# Swapping nanobody side chains against a DUF4387 protein

The target was a DUF4387 domain-containing protein. Its binding site spanned helices and loops, mixing hydrophobic side chains with charged ones.

Target sequence: MRLEDLCAVCRSKNAGPFLITLDMIFKDPAAYGVVAAGRLITRELVADRYRIPPDDVVAIEYIDGLNAVKASYKRRVPAGSPGDPDCYGMNQEAPLLDISFPAELFNR

Starting nanobody: DVQLQESGGGLVQAGGSLRLSCAASGSISSFLLMGWWRQAPGKEREFVARITSSGSIFLADSVKGRFTISIDSAENTLALQMNRLKPEDTAVYYCFAISSSFYWGQGTQVTVSS

Computed backbone of the complex, before any changes:
């Protein structure tokens, strides 16, 4: 099952001019519980998918009350600068969504 | 393509120790995350431990202080050192790895008798 299929919402936004935040809100609390139990979305995974150093992923937060994972990483180009293809940080979630998890993790 | 094979399971008395190993068919450095899940009879799979390619470790609360996870790059293996084993640790232990996809091993049985 792809992360895209597990999420009700997966979106990006700016967190100031130098950071992008990815919000991954899960459809099913049980699916969130599996991912959160192992902290399976990691700095290294995000860094690999976005082709940035792991140290540029500044935070991974698991928010149990929202069934959500929040990842923050440094922009390659500051928001609103001449080289910025997306000055609001929207639509940058695609590289993360292709991650697949085996269906048997989510079966009872 | 990717094959994971566990070894080191067996029968041990409570309070004893076992060391599980997981061999990968490709270079273990190609994975972003490796670890262990376990499944007791009639229960769902339970997370045990994982380690990232940079050495960041996360352990389930039930095994903290008793289990140690490590990567041996020279042997191309993932290891789980299990100390002070309890009967509730009885399960099939599955190695797993993540790159672009999630891979399982076939599992190795650990049985802890009182």
């Amino acid at each position: 099952m792809r992360l895209e299929d597990l999420c009700a919402v997966c979106r990006s936004k700016n967190a100031g001019p130098f950071l992008i935040t990815l919000d991954m809100i899960f459809k099913d609390p049980a699916a969130y519980g599996v991912v959160a139990a192992g902290r399976l979305i990691t700095r290294e995974l995000v860094a690999d998918r976005y082709r940035i150093p792991p140290d540029d992923v500044v935070a991974i937060e698991y928010i149990d009350g929202l069934n959500a994972v929040k990842a923050s990483y440094k922009r390659r180009v500051p928001a609103g600068s001449p080289g910025d293809p997306d000055c609001y940080g929207m639509n940058q979630e695609a590289p993360l969504l292709d991650i697949s998890f085996p269906a048997e993790l989510f079966n009872r | 393509d990717v094959q994971l094979q566990e070894s080191g399971g067996g029968l041990v008395q409570a309070g004893g120790s076992l060391r599980l190993s997981c061999a990968a068919s490709g270079s273990i450095s190609s994975f972003l995350l490796m670890g262990w899940w376990r499944q007791a009879p009639g229960k769902e799979r339970e997370f045990v431990a994982r380690i990232t390619s940079s050495g960041s470790i996360f352990l389930a609360d039930s095994v903290k202080g008793r289990f140690t996870i490590s990567i041996d790059s020279a042997e191309n293996t993932l290891a789980l050192q299990m100390n002070r084993l309890k009967p509730e640790d009885t399960a099939v232990y599955y190695c797993f790895a993540i790159s672009s996809s999630f891979y399982w091993g076939q599992g190795t049985q650990v049985t802890v008798s009182s």

Numbering runs sequentially along each chain, without an antibody scheme. All structures and changes in binding were computed, not measured.

1. The first round swapped S to G at position 56, F to I at 96 and S to I at 99. Relative to the starting design, this was predicted to be highly detrimental to binding. Binder F96 had rested against target L40, while the two serines only grazed the target. The variant could not be placed reliably, so the cause stayed unclear.

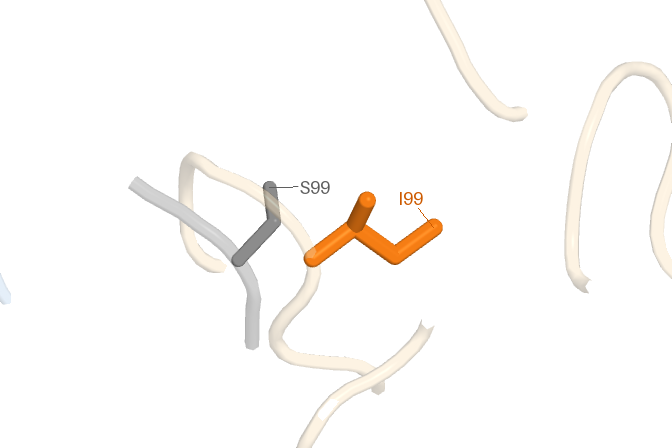
S to I at position 99, with no target residue near enough to draw; close-ups show old side chains gray, new ones orange and target residues blue. Throughout, dashed lines are the polar contacts of just the one model drawn; the text follows the consensus of the predictions, so the two can differ.

2. Owing to L to V at position 32, L to M at 33 and F to W at 102, the modelled complex strengthened. Each kept its partners and added one on the target: V32 reached E44, M33 reached T42, and W102 reached L40 alongside F101, P102 and L105. The larger ring plausibly covered that hydrophobic patch better, though its share was not isolated. This became the current lead.

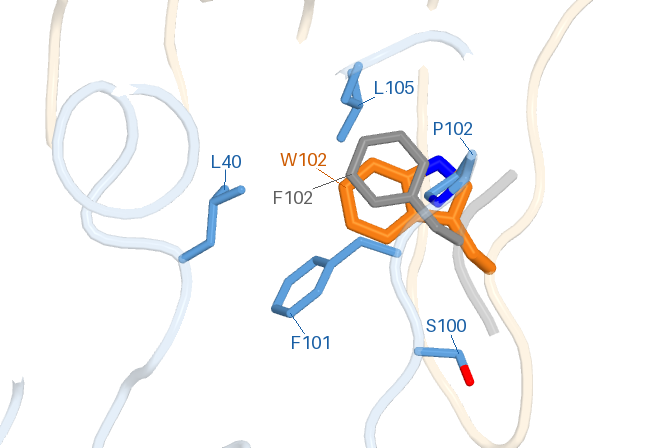
F to W at position 102, with target L40, F101, P102 and L105.

3. Once S to F at position 29 and S to R at 100 were made, the binder was expected to grip more tightly than the current lead. Position 29 had no lasting contact either way. Binder R100 gained a backbone hydrogen bond to target R49, which serine had only brushed, perhaps outweighing its closeness to the target's positive R51. Both swaps were kept.

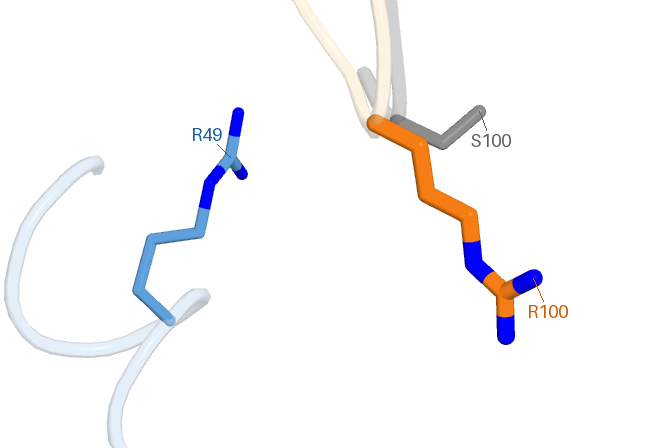
S to R at position 100, beside target R49.

4. The binder with M to L at position 33 and W to F at 102 underperformed the current lead in the prediction. These reversals cost position 33 its contact with target T42 and position 102 its contact with target L40, suggesting that at least one had contributed in round 2.

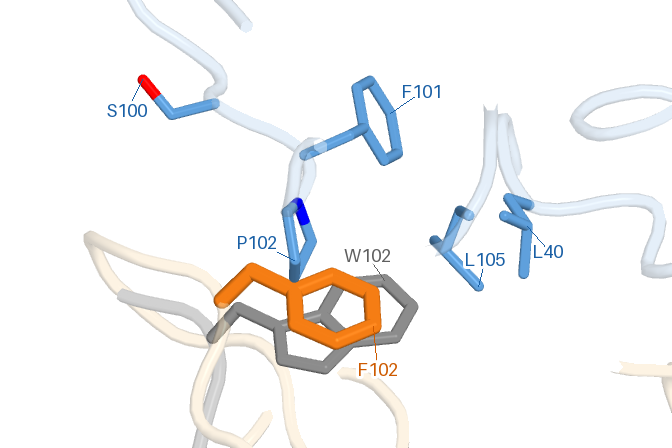
W to F at position 102, with target L40, F101, P102 and L105.

5. Swapping F to L at position 58 and W to V at 102 was predicted to harm binding severely. Leucine still lay against target G38 and R39. Valine picked up target I99 but lost L40 and L105, probably being too short to span the patch. Binder R50 also lost its hydrogen bond to target R39.

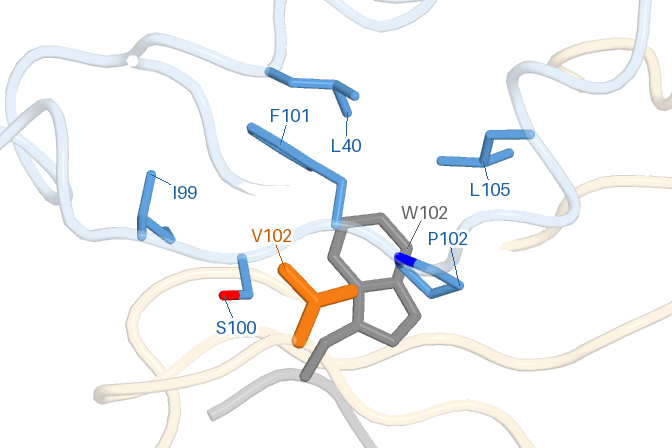
W to V at position 102, with target L40, I99, F101, P102 and L105.

6. With F to G at position 58 and S to A at 99, the computed complex weakened greatly. Alanine preserved the backbone hydrogen bond to target R49. Glycine, having no side chain, gave up the ring's contacts with target G38 and R39, making it the likelier cause.

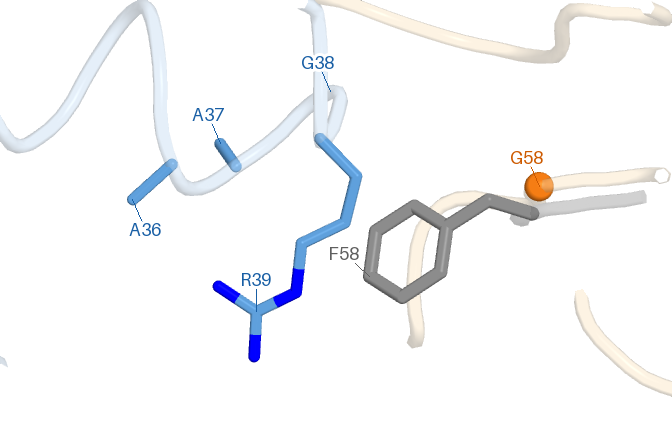
F to G at position 58, beside target A36 through R39.

7. After F to W at position 58 and I to M at 98, the binder was expected to hold the target more tightly. W58 still covered target G38 and R39 and added a hydrogen bond to the A37 backbone, which tryptophan's ring NH allows. Flexible M98 settled against target L45 and F101, where isoleucine had made only glancing contacts. Either could have helped, and both entered the current lead.

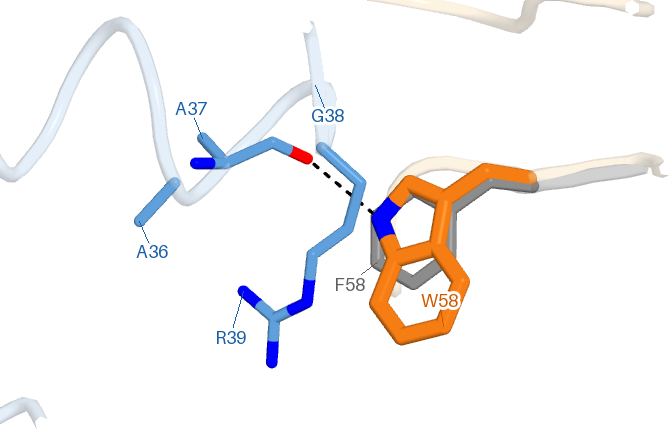
F to W at position 58, beside target A36 through R39.

8. The binder with R to Y at position 50 and S to H at 56 was predicted to fall far behind the current lead. Tyrosine kept the hydrogen bonds to the target backbone at G38 and R39, and position 56 stayed peripheral. However, binder M33 and W37 lost target L40, and binder F47 shifted partners, suggesting that the ring disturbed its neighbours.

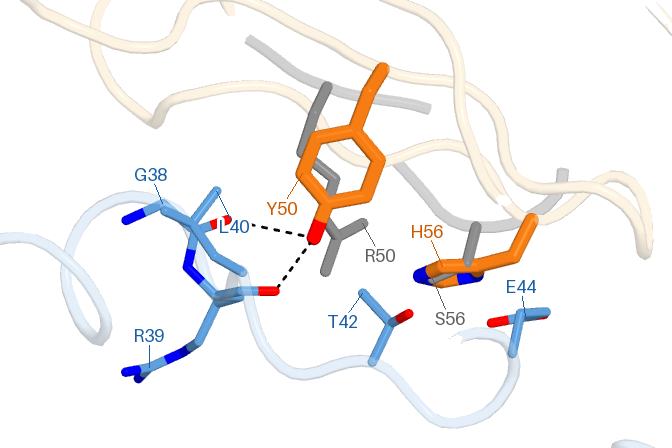
R to Y at position 50 and S to H at 56, with target G38, R39, L40, T42 and E44.

9. Swapping R to N at position 50 and T to P at 52 was likely, by the modelling, to be very detrimental. The shorter asparagine bonded to target G38 but no longer R39. Proline, lacking threonine's hydroxyl, lost the hydrogen bond to target E44, along with the T42 contact. Two polar anchors appeared to suffer together.

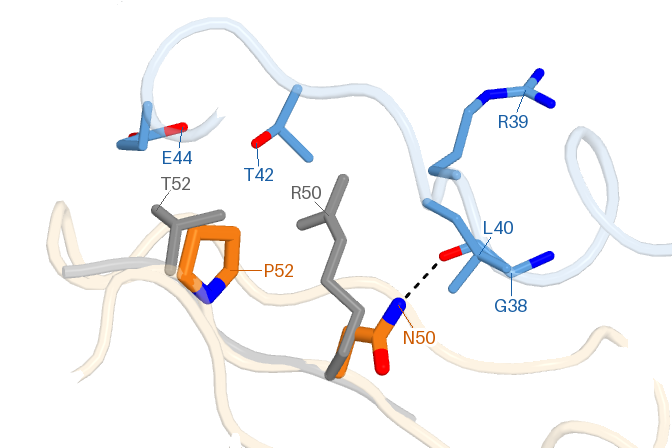
R to N at position 50 and T to P at 52, with target G38, R39, T42 and E44.

10. Owing to R to N at position 50, S to K at 53 and W to M at 102, the modelled complex weakened. Methionine retained tryptophan's four hydrophobic partners, and lysine, like serine, only skimmed target E44. Asparagine again missed target R39, and the backbone bonds to target R49 vanished, either of which could explain the decline.

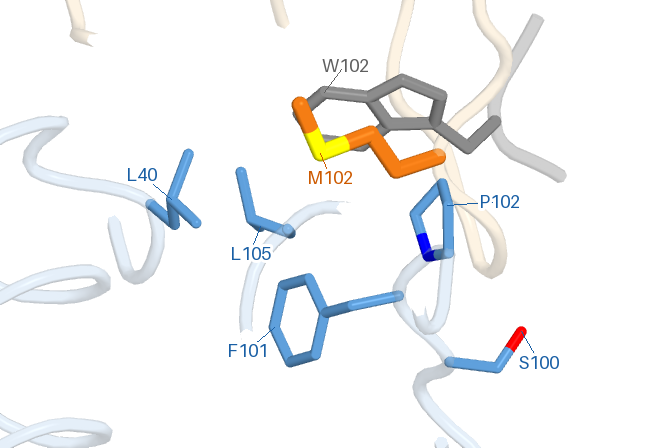
W to M at position 102, with target L40, S100, F101, P102 and L105.

11. Once T to R at position 52 and S to E at 53 were made, the predicted grip was far looser. No dependable bound arrangement emerged. Threonine had fitted against target T42 and E44, so arginine may have been too bulky there, despite a charge complementary to that glutamate.

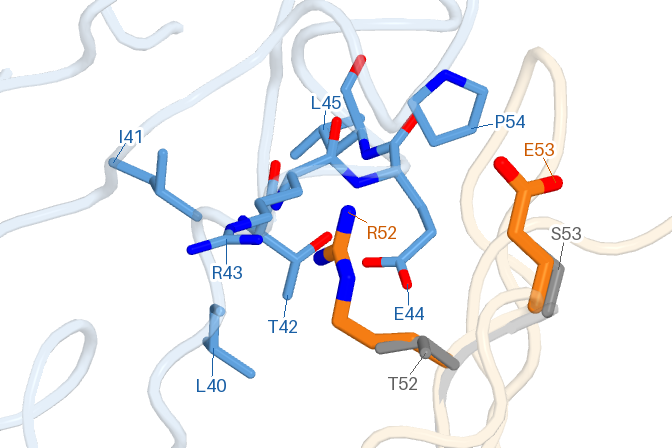
T to R at position 52 and S to E at 53, laid onto the earlier design's pose near target T42, R43 and E44.

12. The binder with S to N at position 53 and R to Y at 100 roughly matched the current lead in predicted binding. Position 53 remained marginal. Tyrosine kept the backbone hydrogen bond to target R49 while removing a like charge beside it, suggesting that arginine itself was dispensable. The current lead stayed unchanged.

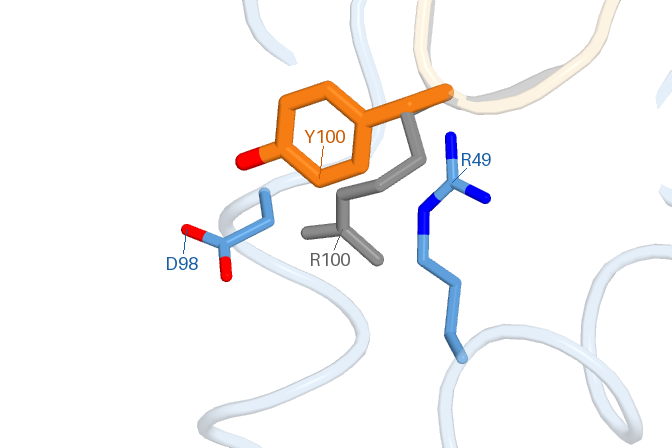
R to Y at position 100, with target R49 and D98.

13. Swapping T to N at position 52 and R to Q at 100 was predicted to be detrimental. Asparagine reproduced threonine's contacts with target T42 and E44. Glutamine, however, lost the backbone bond to target R49, and binder M98 slipped off target F101, hinting at a shift in the binder's CDR3 loop.

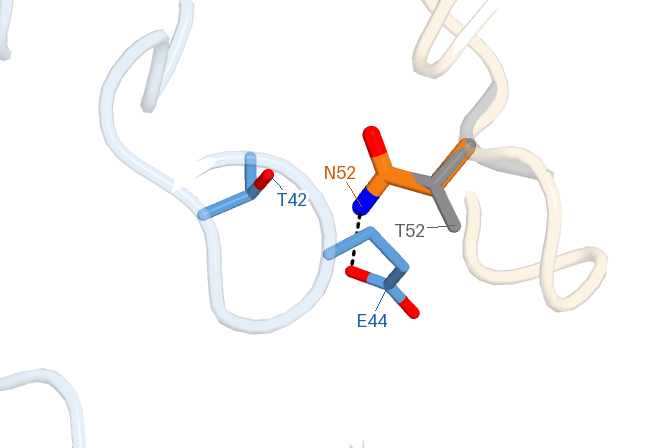
T to N at position 52, with target T42 and E44.

14. With M to L at position 33, R to N at 50 and S to P at 99, the computed complex weakened. Leucine still met target L40, but asparagine once more lacked the bond to target R39. Proline, which restricts backbone shape, lost serine's backbone bond to target R49. Both losses may have mattered.

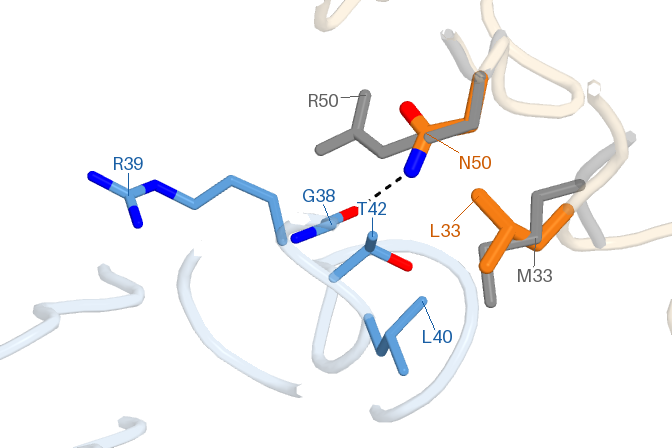
R to N at position 50 and M to L at 33, with target G38, R39, L40 and T42.

15. After F to S at position 29, S to D at 56 and M to D at 98, the binder was expected to hold on more loosely. Contacts at 29 and 56 were unchanged. D98 gave up methionine's packing against target L45 and F101, a greasy surface poorly suited to charge. The backbone bonds to target R49 also went, and a new salt bridge from binder R100 to target D48 apparently did not compensate.

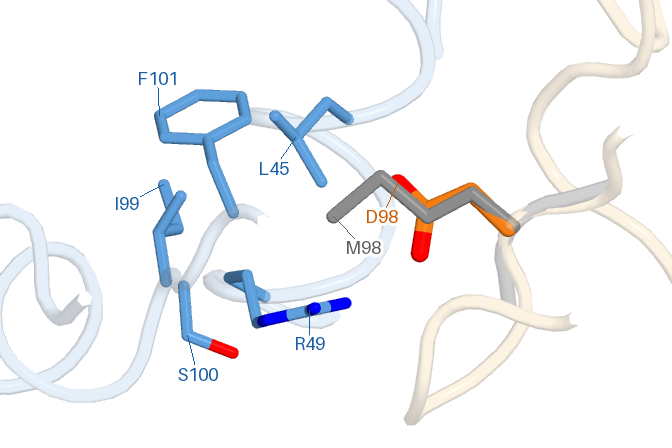
M to D at position 98, with target L45, R49 and F101.

16. The binder with V to L at position 32 and W to R at 58 was predicted to underperform the current lead. Leucine lost valine's contact with target E44. Arginine kept tryptophan's contacts but put a positive charge beside target R39, a plausible source of repulsion. Several CDR3 contacts disappeared too.

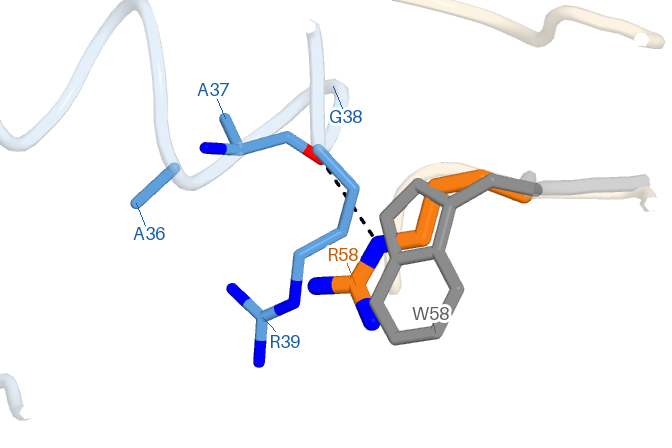
W to R at position 58, beside target A36 through R39.

17. Swapping T to S at position 52, S to T at 56 and R to E at 100 was expected to hurt binding. S52 still bonded to target E44 but lost T42, while position 56 stayed at the fringe. Despite its opposite charge, E100 only brushed target R49, and its backbone bond was gone.

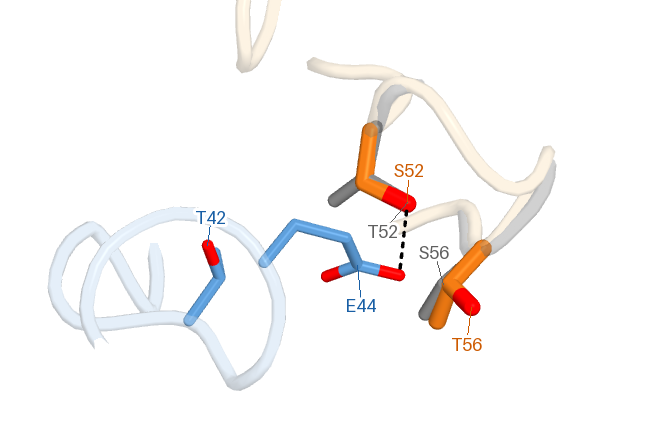
T to S at position 52 and S to T at 56, with target T42 and E44.

The best design came from round 7 and carried the swaps of rounds 2, 3 and 7: F29, V32, M33, W58, M98, R100 and W102. Its predicted binding was far better than the starting design's, with a confidently modelled interface.

Final sequence: DVQLQESGGGLVQAGGSLRLSCAASGSIFSFVMMGWWRQAPGKEREFVARITSSGSIWLADSVKGRFTISIDSAENTLALQMNRLKPEDTAVYYCFAMSRSWYWGQGTQVTVSS

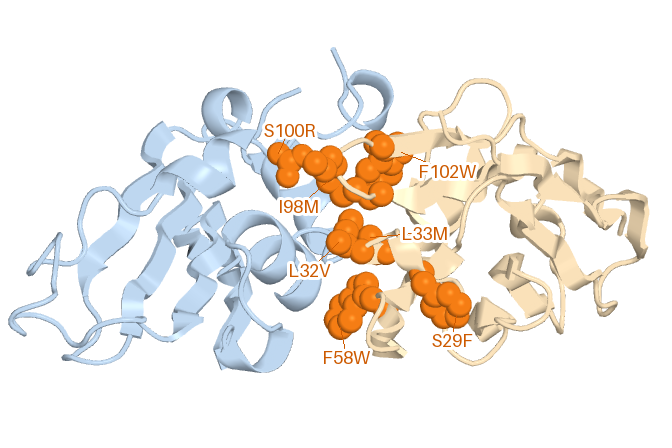
The final complex, with the target pale blue, the binder pale orange and side chains that differ from the start as orange spheres.

For this target, the predictions favored large hydrophobic side chains in CDR3: tryptophan at 102 across target L40, F101, P102 and L105, and methionine at 98 against target L45 and F101. Binder V32, M33, W37 and W104 extended that packing. Along the target's A37 to R39 backbone, they favored tryptophan at 58 and arginine at 50, while the small hydroxyl side chains of binder T52 and S54 suited target E44. At binder positions 99 and 100, backbone bonds to target R49 seemed to matter more than charge.

The predictions disfavored designs that shrank binder position 58 or 102, put a charge at 58 or 98, replaced R50 or T52, or introduced proline at 52 or 99. Because swaps always came in groups, each of these preferences remains an inference.